The target is the ethyl tert-butyl ether degradation protein EthD from Stenotrophomonas chelatiphaga.

Target sequence: MLVSYAGRLGDRFDREYYMTRHIPMVEEAWMPLGLQSTDVLFSANGDQEIAAVCLCKFKTEGAMHAALSAPETVAIMSDIERFTDIAPTRRILAGP

Starting minibinder: MVEVVKRDIESKGYTVLSAEELKEYPPRPDALLFKLTARKDGRLDYIWARVYKESKKVIVLGV

Here is the predicted structure of the unmutated complex.
Amino acid sequence: MLVSYAGRLGDRFDREYYMTRHIPMVEEAWMPLGLQSTDVLFSANGDQEIAAVCLCKFKTEGAMHAALSAPETVAIMSDIERFTDIAPTRRILAGP
Amino acid sequence: MVEVVKRDIESKGYTVLSAEELKEYPPRPDALLFKLTARKDGRLDYIWARVYKESKKVIVLGV
């Protein structure tokens, strides 16, 4: 699952909160359900239209569905306002 | 508000199979949180969305 937060310089995206609070919350909730990794990237310079990208890799598509449908996921979704107001683009990707 | 979120998700090419409103903590009076089960191109998906009551704006959520 690929999540992209498109934004410009000045849009709110709290990188420190995302990495130190939100991502650990995601990992704690979803690793027991089959999340394998979260790979986070930020724009290398301030003129990029991407604020953040997160690649969430799951063991299986079934594990991804279990995580997205789990009751623990309410807390993850409620926490998003703590670091951004940007509406993300979400894509489901297949590996080789 | 469930019909607002269903129409928005369907406009993106999904068939909505179910929608469930979920309570947030802390509570927020200005918006509702939904979890939707939907299908697009024969593929099942679980979509989380927030709907703002005044504007009727639907925001699909990530992580």

Every structure and every effect on binding below is computed, a judgment from a model's view of the interface rather than a measurement.

Round 1 tries K57R in the binder, and the predicted effect on binding is a probable improvement. Position 57 is on the binder's fifth strand, and neither lysine nor arginine keeps a lasting hold on the target from there. The positive charge is preserved, and the contacts don't explain the gain. K57R carries forward into the running best.

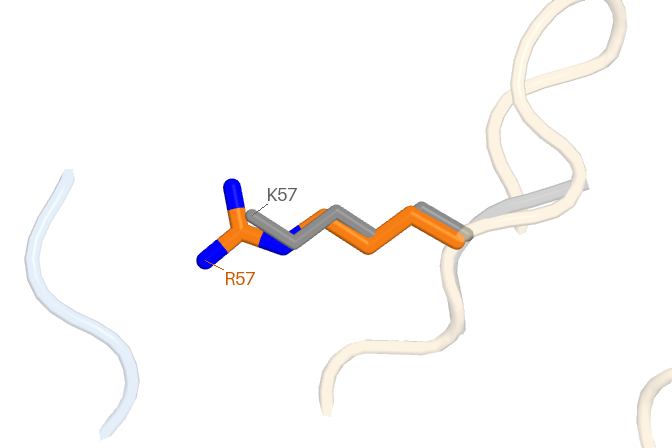
K57R, with no target residue near enough to draw; in close-ups the old side chain is gray, the new one orange and target residues blue. Only one of the repeated predictions is pictured each time, with dashes for its possible hydrogen bonds; the text follows the consensus of the predictions, so the two can differ.

Round 2 is L44F+D45G+Y46F. Per the model, binding relative to the running best moves sharply downward. All three sit on the binder's third strand. L44 lies against the target's H65 and hydrogen-bonds to it through the backbone, D45 forms a salt bridge with target R90, and Y46 covers target H65, L68 and S69. The variant can't be placed reliably on the target. Losing the charge and putting a flexible glycine in a strand could both hurt, but no single mutation can be blamed.

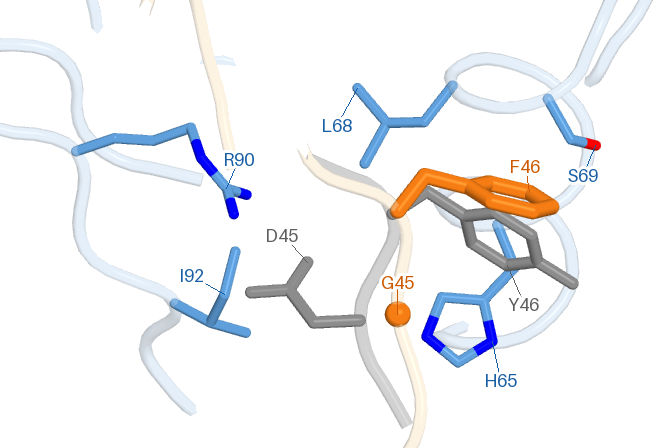
Y46F and D45G, with the variant laid onto the earlier design's pose, near target H65, L68, S69 and R90.

Round 3 is L33F+D45E+W48Y. Computationally, this binder compares very unfavorably with the running best. Before the change, L33 on the second strand touches target M77, and D45 pairs with target R90. The loop residue W48 spreads over target T73, V74 and M77 and hydrogen-bonds to the backbone of L68. Afterward, no dependable binding mode emerges. Glutamate keeps the charge but lengthens the reach, and tyrosine can't reproduce tryptophan's broad ring, though these effects aren't separable here.

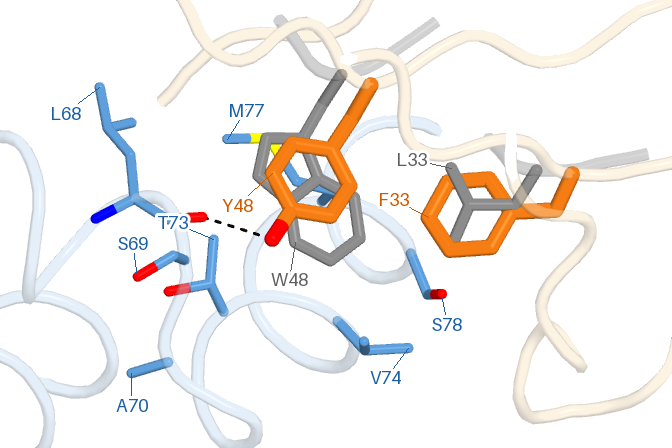
W48Y and L33F beside target L68, T73, V74 and M77.

In round 4, applying Y46I is predicted to make binding go up. Isoleucine keeps tyrosine's contacts with target H65 and L68, gives up S69, and gains a backbone hydrogen bond to target R90. My inference is that a compact, beta-branched side chain, a type that favors strands, seats the third strand against the target helix more comfortably than a long aromatic one. Y46I joins the running best.

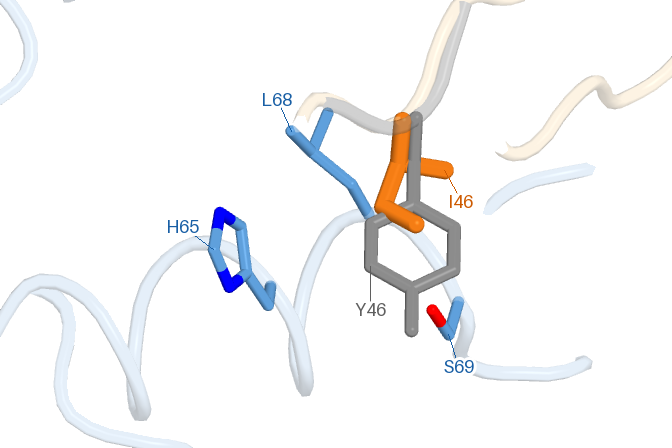
Y46I alongside target H65, L68 and S69.

Round 5 brings D45T, and the variant is expected to fall far short of the running best. Aspartate's salt bridge with target R90 is out of reach for a neutral threonine, and the model no longer settles on a trustworthy complex. Since this is a lone mutation, it points to D45 as an anchor, probably through both its charge and its shape.

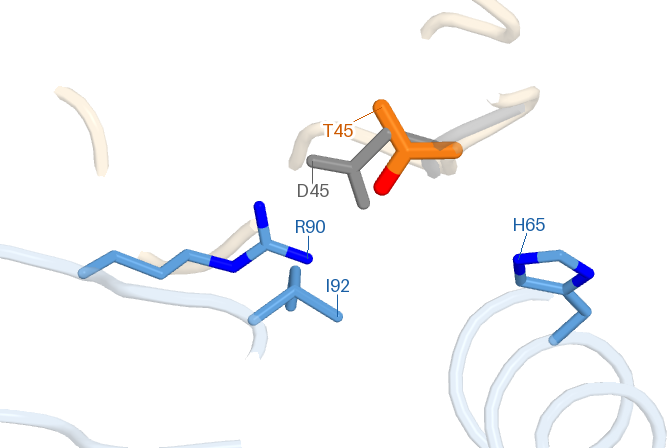
D45T, with the variant laid onto the earlier design's pose, near target H65, R90 and I92.

Round 6 is V63Q, and the prediction is a probable impairment, a large one. V63 is the binder's C-terminal residue. It nestles among target V3, W30 and C54, while its backbone hydrogen-bonds to target Y5 and Y18. With glutamine, the binder's placement becomes uncertain. That pocket is largely hydrophobic, so a longer side chain ending in a polar amide is likely a poor fit.

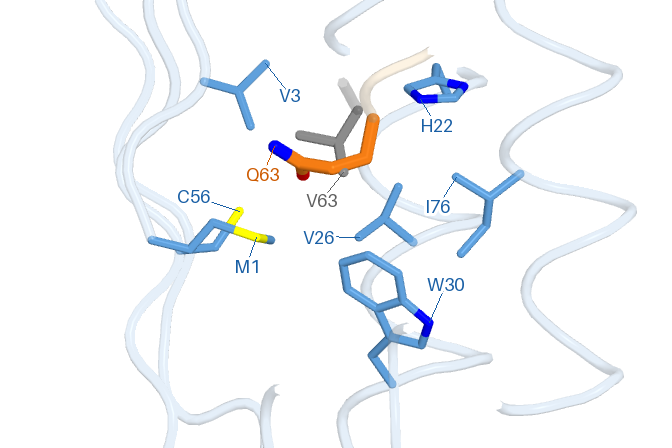
V63Q among target M1, V3, V26, W30 and C56.

With round 7's L22A+E24M+Y25L, modelled binding moves upward from the running best. All three are in one binder loop. Shrinking L22 to alanine leaves only a glancing contact with target V74, and M24 trades glutamate's hydrogen bond to target S78 for a light brush with S78 and E81. Position 25, where tyrosine had no persistent contact, now rests on target V74 and A75 and makes a backbone hydrogen bond to S78. Elsewhere, binder K35 loses its hydrogen bond to the backbone of target S69. The loop may simply lie better along the helix, but the credit belongs to the set, and all three carry forward.

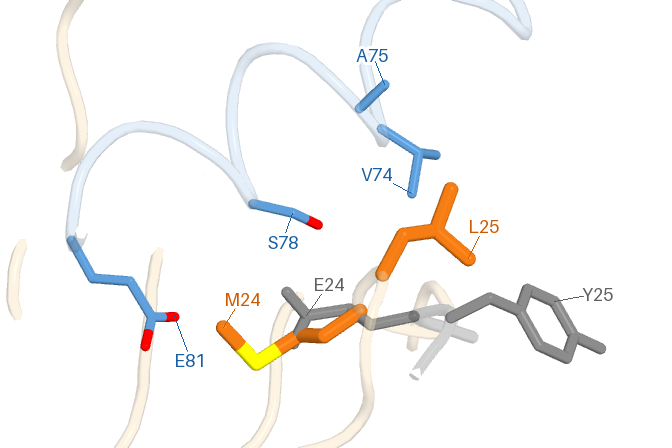
Y25L and E24M next to target V74, A75, S78 and E81.

Round 8 tests L33M, which computationally binds comparably to the running best. Methionine leans on target M77 from the second strand just as leucine does. Both are medium-sized and hydrophobic, which appears to be enough for this contact. L33 stays.

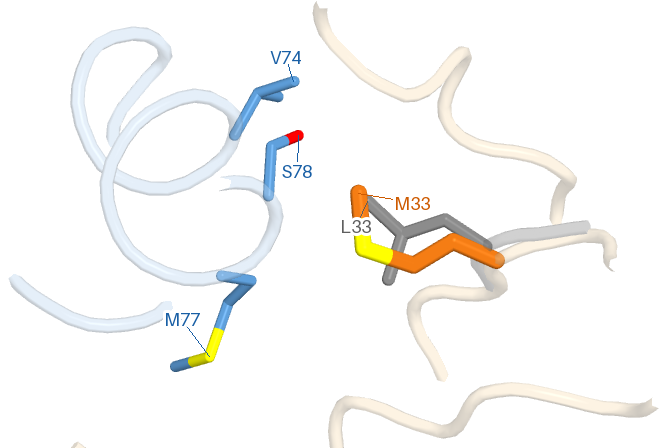
L33M near target V74, M77 and S78.

If round 9's L44M+I46A+W48N is applied, binding is predicted to go down steeply. These binder positions normally cover a stretch of the target: L44 at H65, I46 at H65 and L68, and W48 from L68 through M77. The variant finds no convincing docked arrangement. Alanine and asparagine strip away much of the nonpolar surface, a plausible cause, although the individual contributions are unknown.

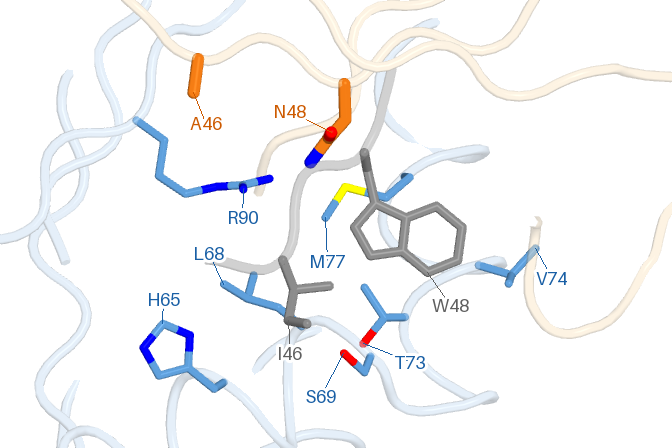
W48N and I46A facing target H65, L68, T73, V74 and M77.

Given I47R in round 10, the variant is expected to roughly equal the running best. On the third strand, isoleucine only grazes target R90. Arginine lies against it more fully but brings two positive charges together. Binder A22, K35 and R50 pick up contacts with target V74, S69 and E81 respectively, while binder L44 loses its packing with H65 and V63 with C54. Gains and costs may cancel, and I47 stays.

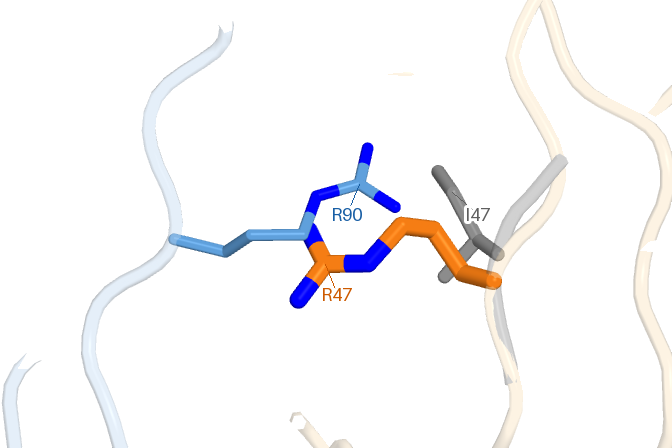
I47R beside target R90.

Round 11 tries D45N, a probable impairment in the model. Asparagine has nearly aspartate's shape without its charge, and the salt bridge with target R90 fades to a marginal touch. Binder L44 and I46 also stop packing against target H65. Binder V63 shifts from target C54 to V26, and K35 regains its bond to S69. The loss is milder than with threonine, suggesting that shape helps preserve the complex while charge strengthens it.

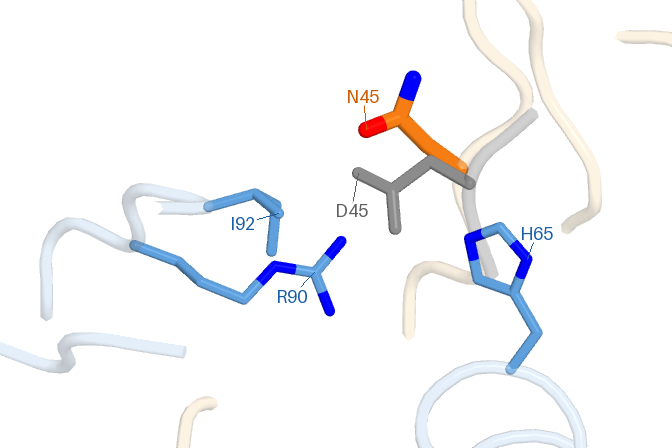
D45N near target H65, R90 and I92.

Round 12 is R50W, and per the model, binding moves far downward. Arginine on the fourth strand only skims target M77, I80 and E81. Tryptophan still skims M77 and E81, and binder V63 adds a contact with target M1. Such small shifts don't explain so large a drop. Possibly a flexible positive side chain suits the neighborhood of acidic E81 better than a rigid ring. R50 stays.

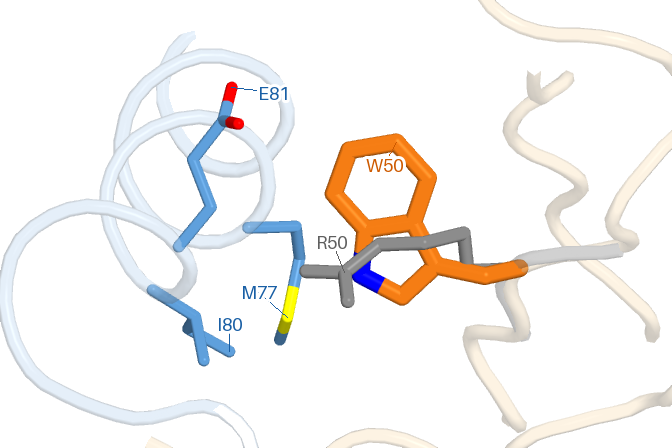
R50W near target M77, I80 and E81.

In round 13, the binder carrying A49P compares favorably with the running best in computed binding. Neither alanine nor proline at this fourth-strand position engages the target consistently. The visible change is at binder K35, which now rests against target S69 and recovers the hydrogen bond to its backbone. Proline restricts the backbone right after W48, so it may hold that region in a useful shape. A49P carries forward.

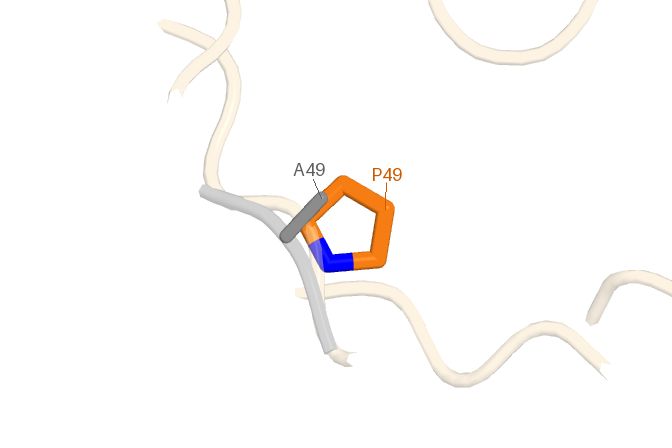
A49P, with no target residue near enough to draw.

Round 14 applies R28Y, and binding is predicted to go down. From its binder loop, R28 forms a salt bridge with target E81. Tyrosine still lies against E81 but offers no countercharge, and binder L25 loses contact with target A75. Touching this glutamate seems to be a poor substitute for pairing with it, so R28 stays.

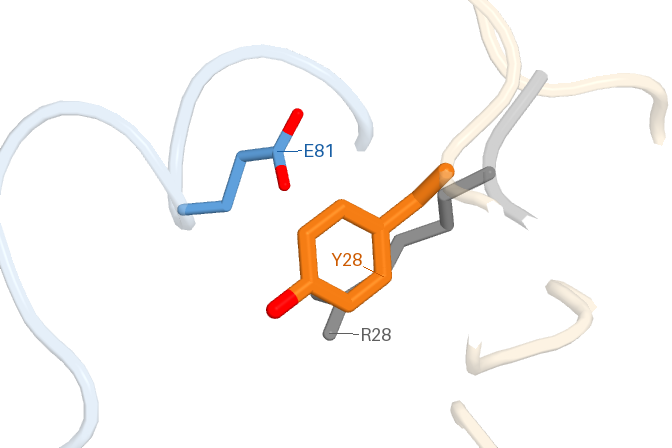
R28Y beside target E81.

Given M24Q in round 15, the variant is expected to match the running best. Methionine makes only fleeting contact with target S78 and E81, whereas glutamine settles against S78 and hydrogen-bonds to E81. Meanwhile binder L25 slips off target A75. An added hydrogen bond can be worth little when it competes with water, which may apply in this loop. M24 stays.

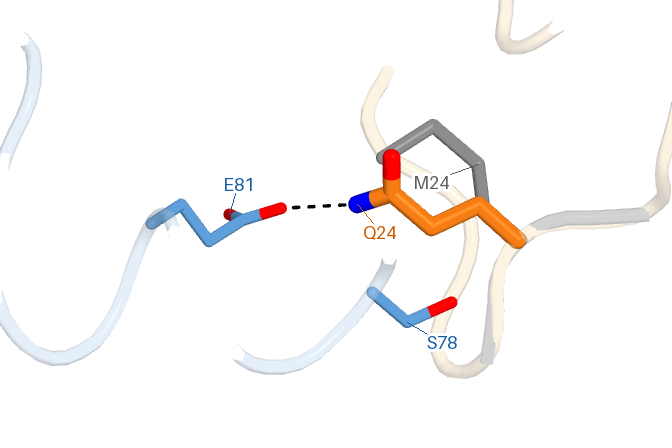
M24Q near target S78 and E81.

Round 16 is R57H, and the prediction is a probable wash. In the running best, R57 just reaches target A87 in a loop, and the shorter histidine loses that faint contact. The touch evidently counts for little, as does a full positive charge here. R57 stays.

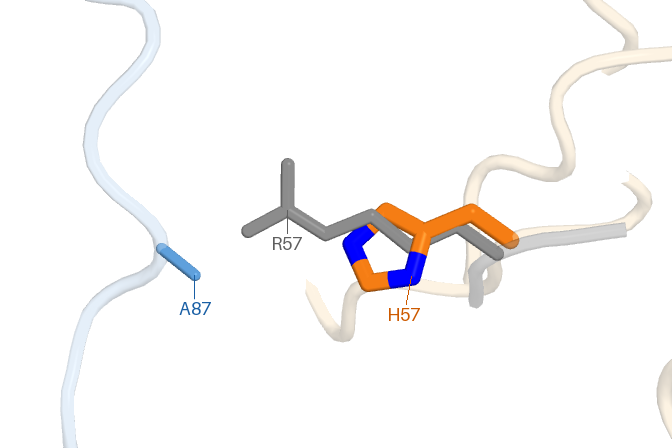
R57H near target A87.

With I46V in round 17, modelled binding moves neither up nor down. Valine, one carbon smaller, keeps the contact with target L68 but loses H65 and the backbone hydrogen bond to R90. Those lost contacts therefore look dispensable, and a compact branched side chain against L68 is the likelier reason both residues do well. I46 stays.

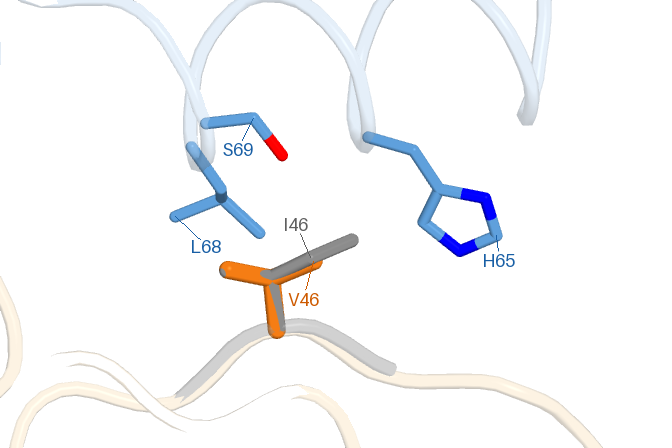
I46V alongside target H65, L68 and S69.

Round 18 returns to D45N, now with P49 present, and computationally it binds unfavorably compared with the running best. The salt bridge with target R90 again dwindles to a slight contact, and binder V63 again moves from target C54 to V26. This time the packing against target H65 survives, which makes the missing charge the more likely cause. D45 stays.

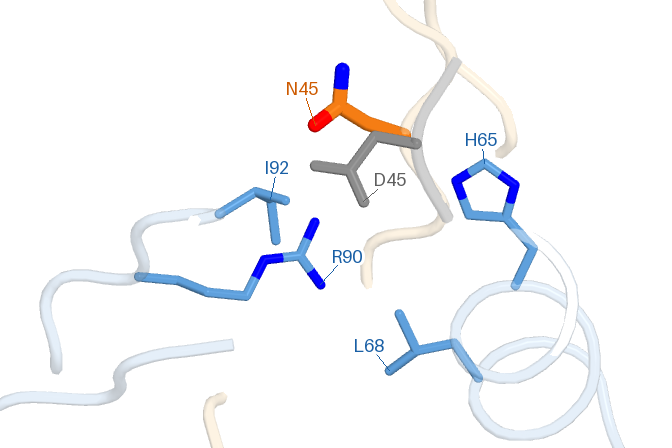
D45N near target H65, L68, R90 and I92.

If round 19's L25I is applied, binding is predicted to stay flat. Isoleucine keeps the loop's backbone hydrogen bond to target S78 but loses leucine's contact with A75. That small hydrophobic contact seems to be optional, and L25 stays.

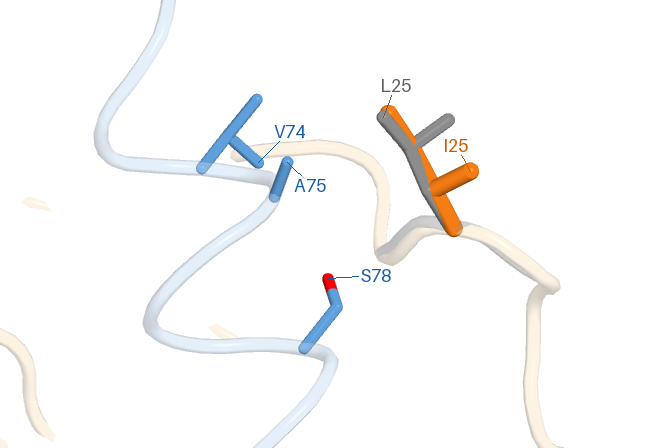
L25I next to target V74, A75 and S78.

The overall best design carries L22A+E24M+Y25L+Y46I+A49P+K57R. It is predicted to bind far better than the starting design, with a confidently modelled interface.

Final sequence: MVEVVKRDIESKGYTVLSAEEAKMLPPRPDALLFKLTARKDGRLDIIWPRVYKESKRVIVLGV

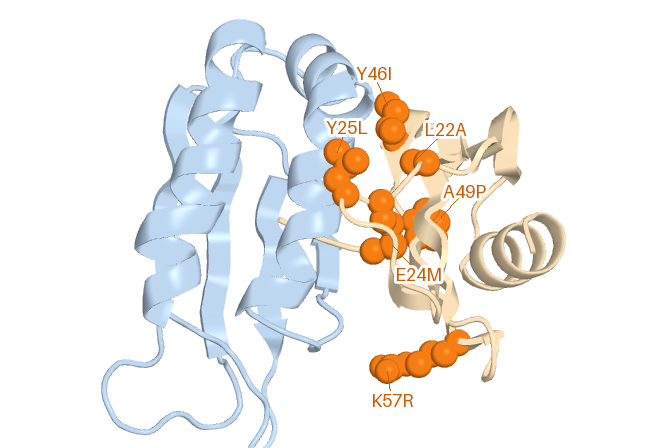
The whole final complex, with the target pale blue, the binder pale orange and the side chains that differ from the start as orange spheres.

For this target, the predictions favor two charge pairs: binder D45 with target R90, and binder R28 with target E81. Neutral replacements fare worse at both. They also favor a small hydrophobic residue at the binder's C-terminus, where V63 fills the pocket at target V3, W30 and C54 and its backbone bonds to Y5 and Y18.

Along the target's helical surface, the favored side chains are mostly nonpolar: isoleucine or valine at binder position 46 against L68, leucine or methionine at 33 against M77, and leucine or isoleucine at 25, whose backbone bonds to S78. Binder L44 and W48 look worth keeping, though they were only changed in combinations. Proline at 49 and arginine in place of lysine at 57 appear to help indirectly. Binder K35, R43, I59 and L61 complete the interface at target S69, E61, A87 and M77/I80 respectively, but were never varied.

The predictions argue against removing the charge at binder position 45 or 28, putting a long polar side chain at 63, placing tryptophan at 50, or changing several of the central contacts from 44 to 48 at once. Positions 24, 47 and 57 tolerate some variation, and the extra contacts gained with Q24 or R47 bring no predicted benefit.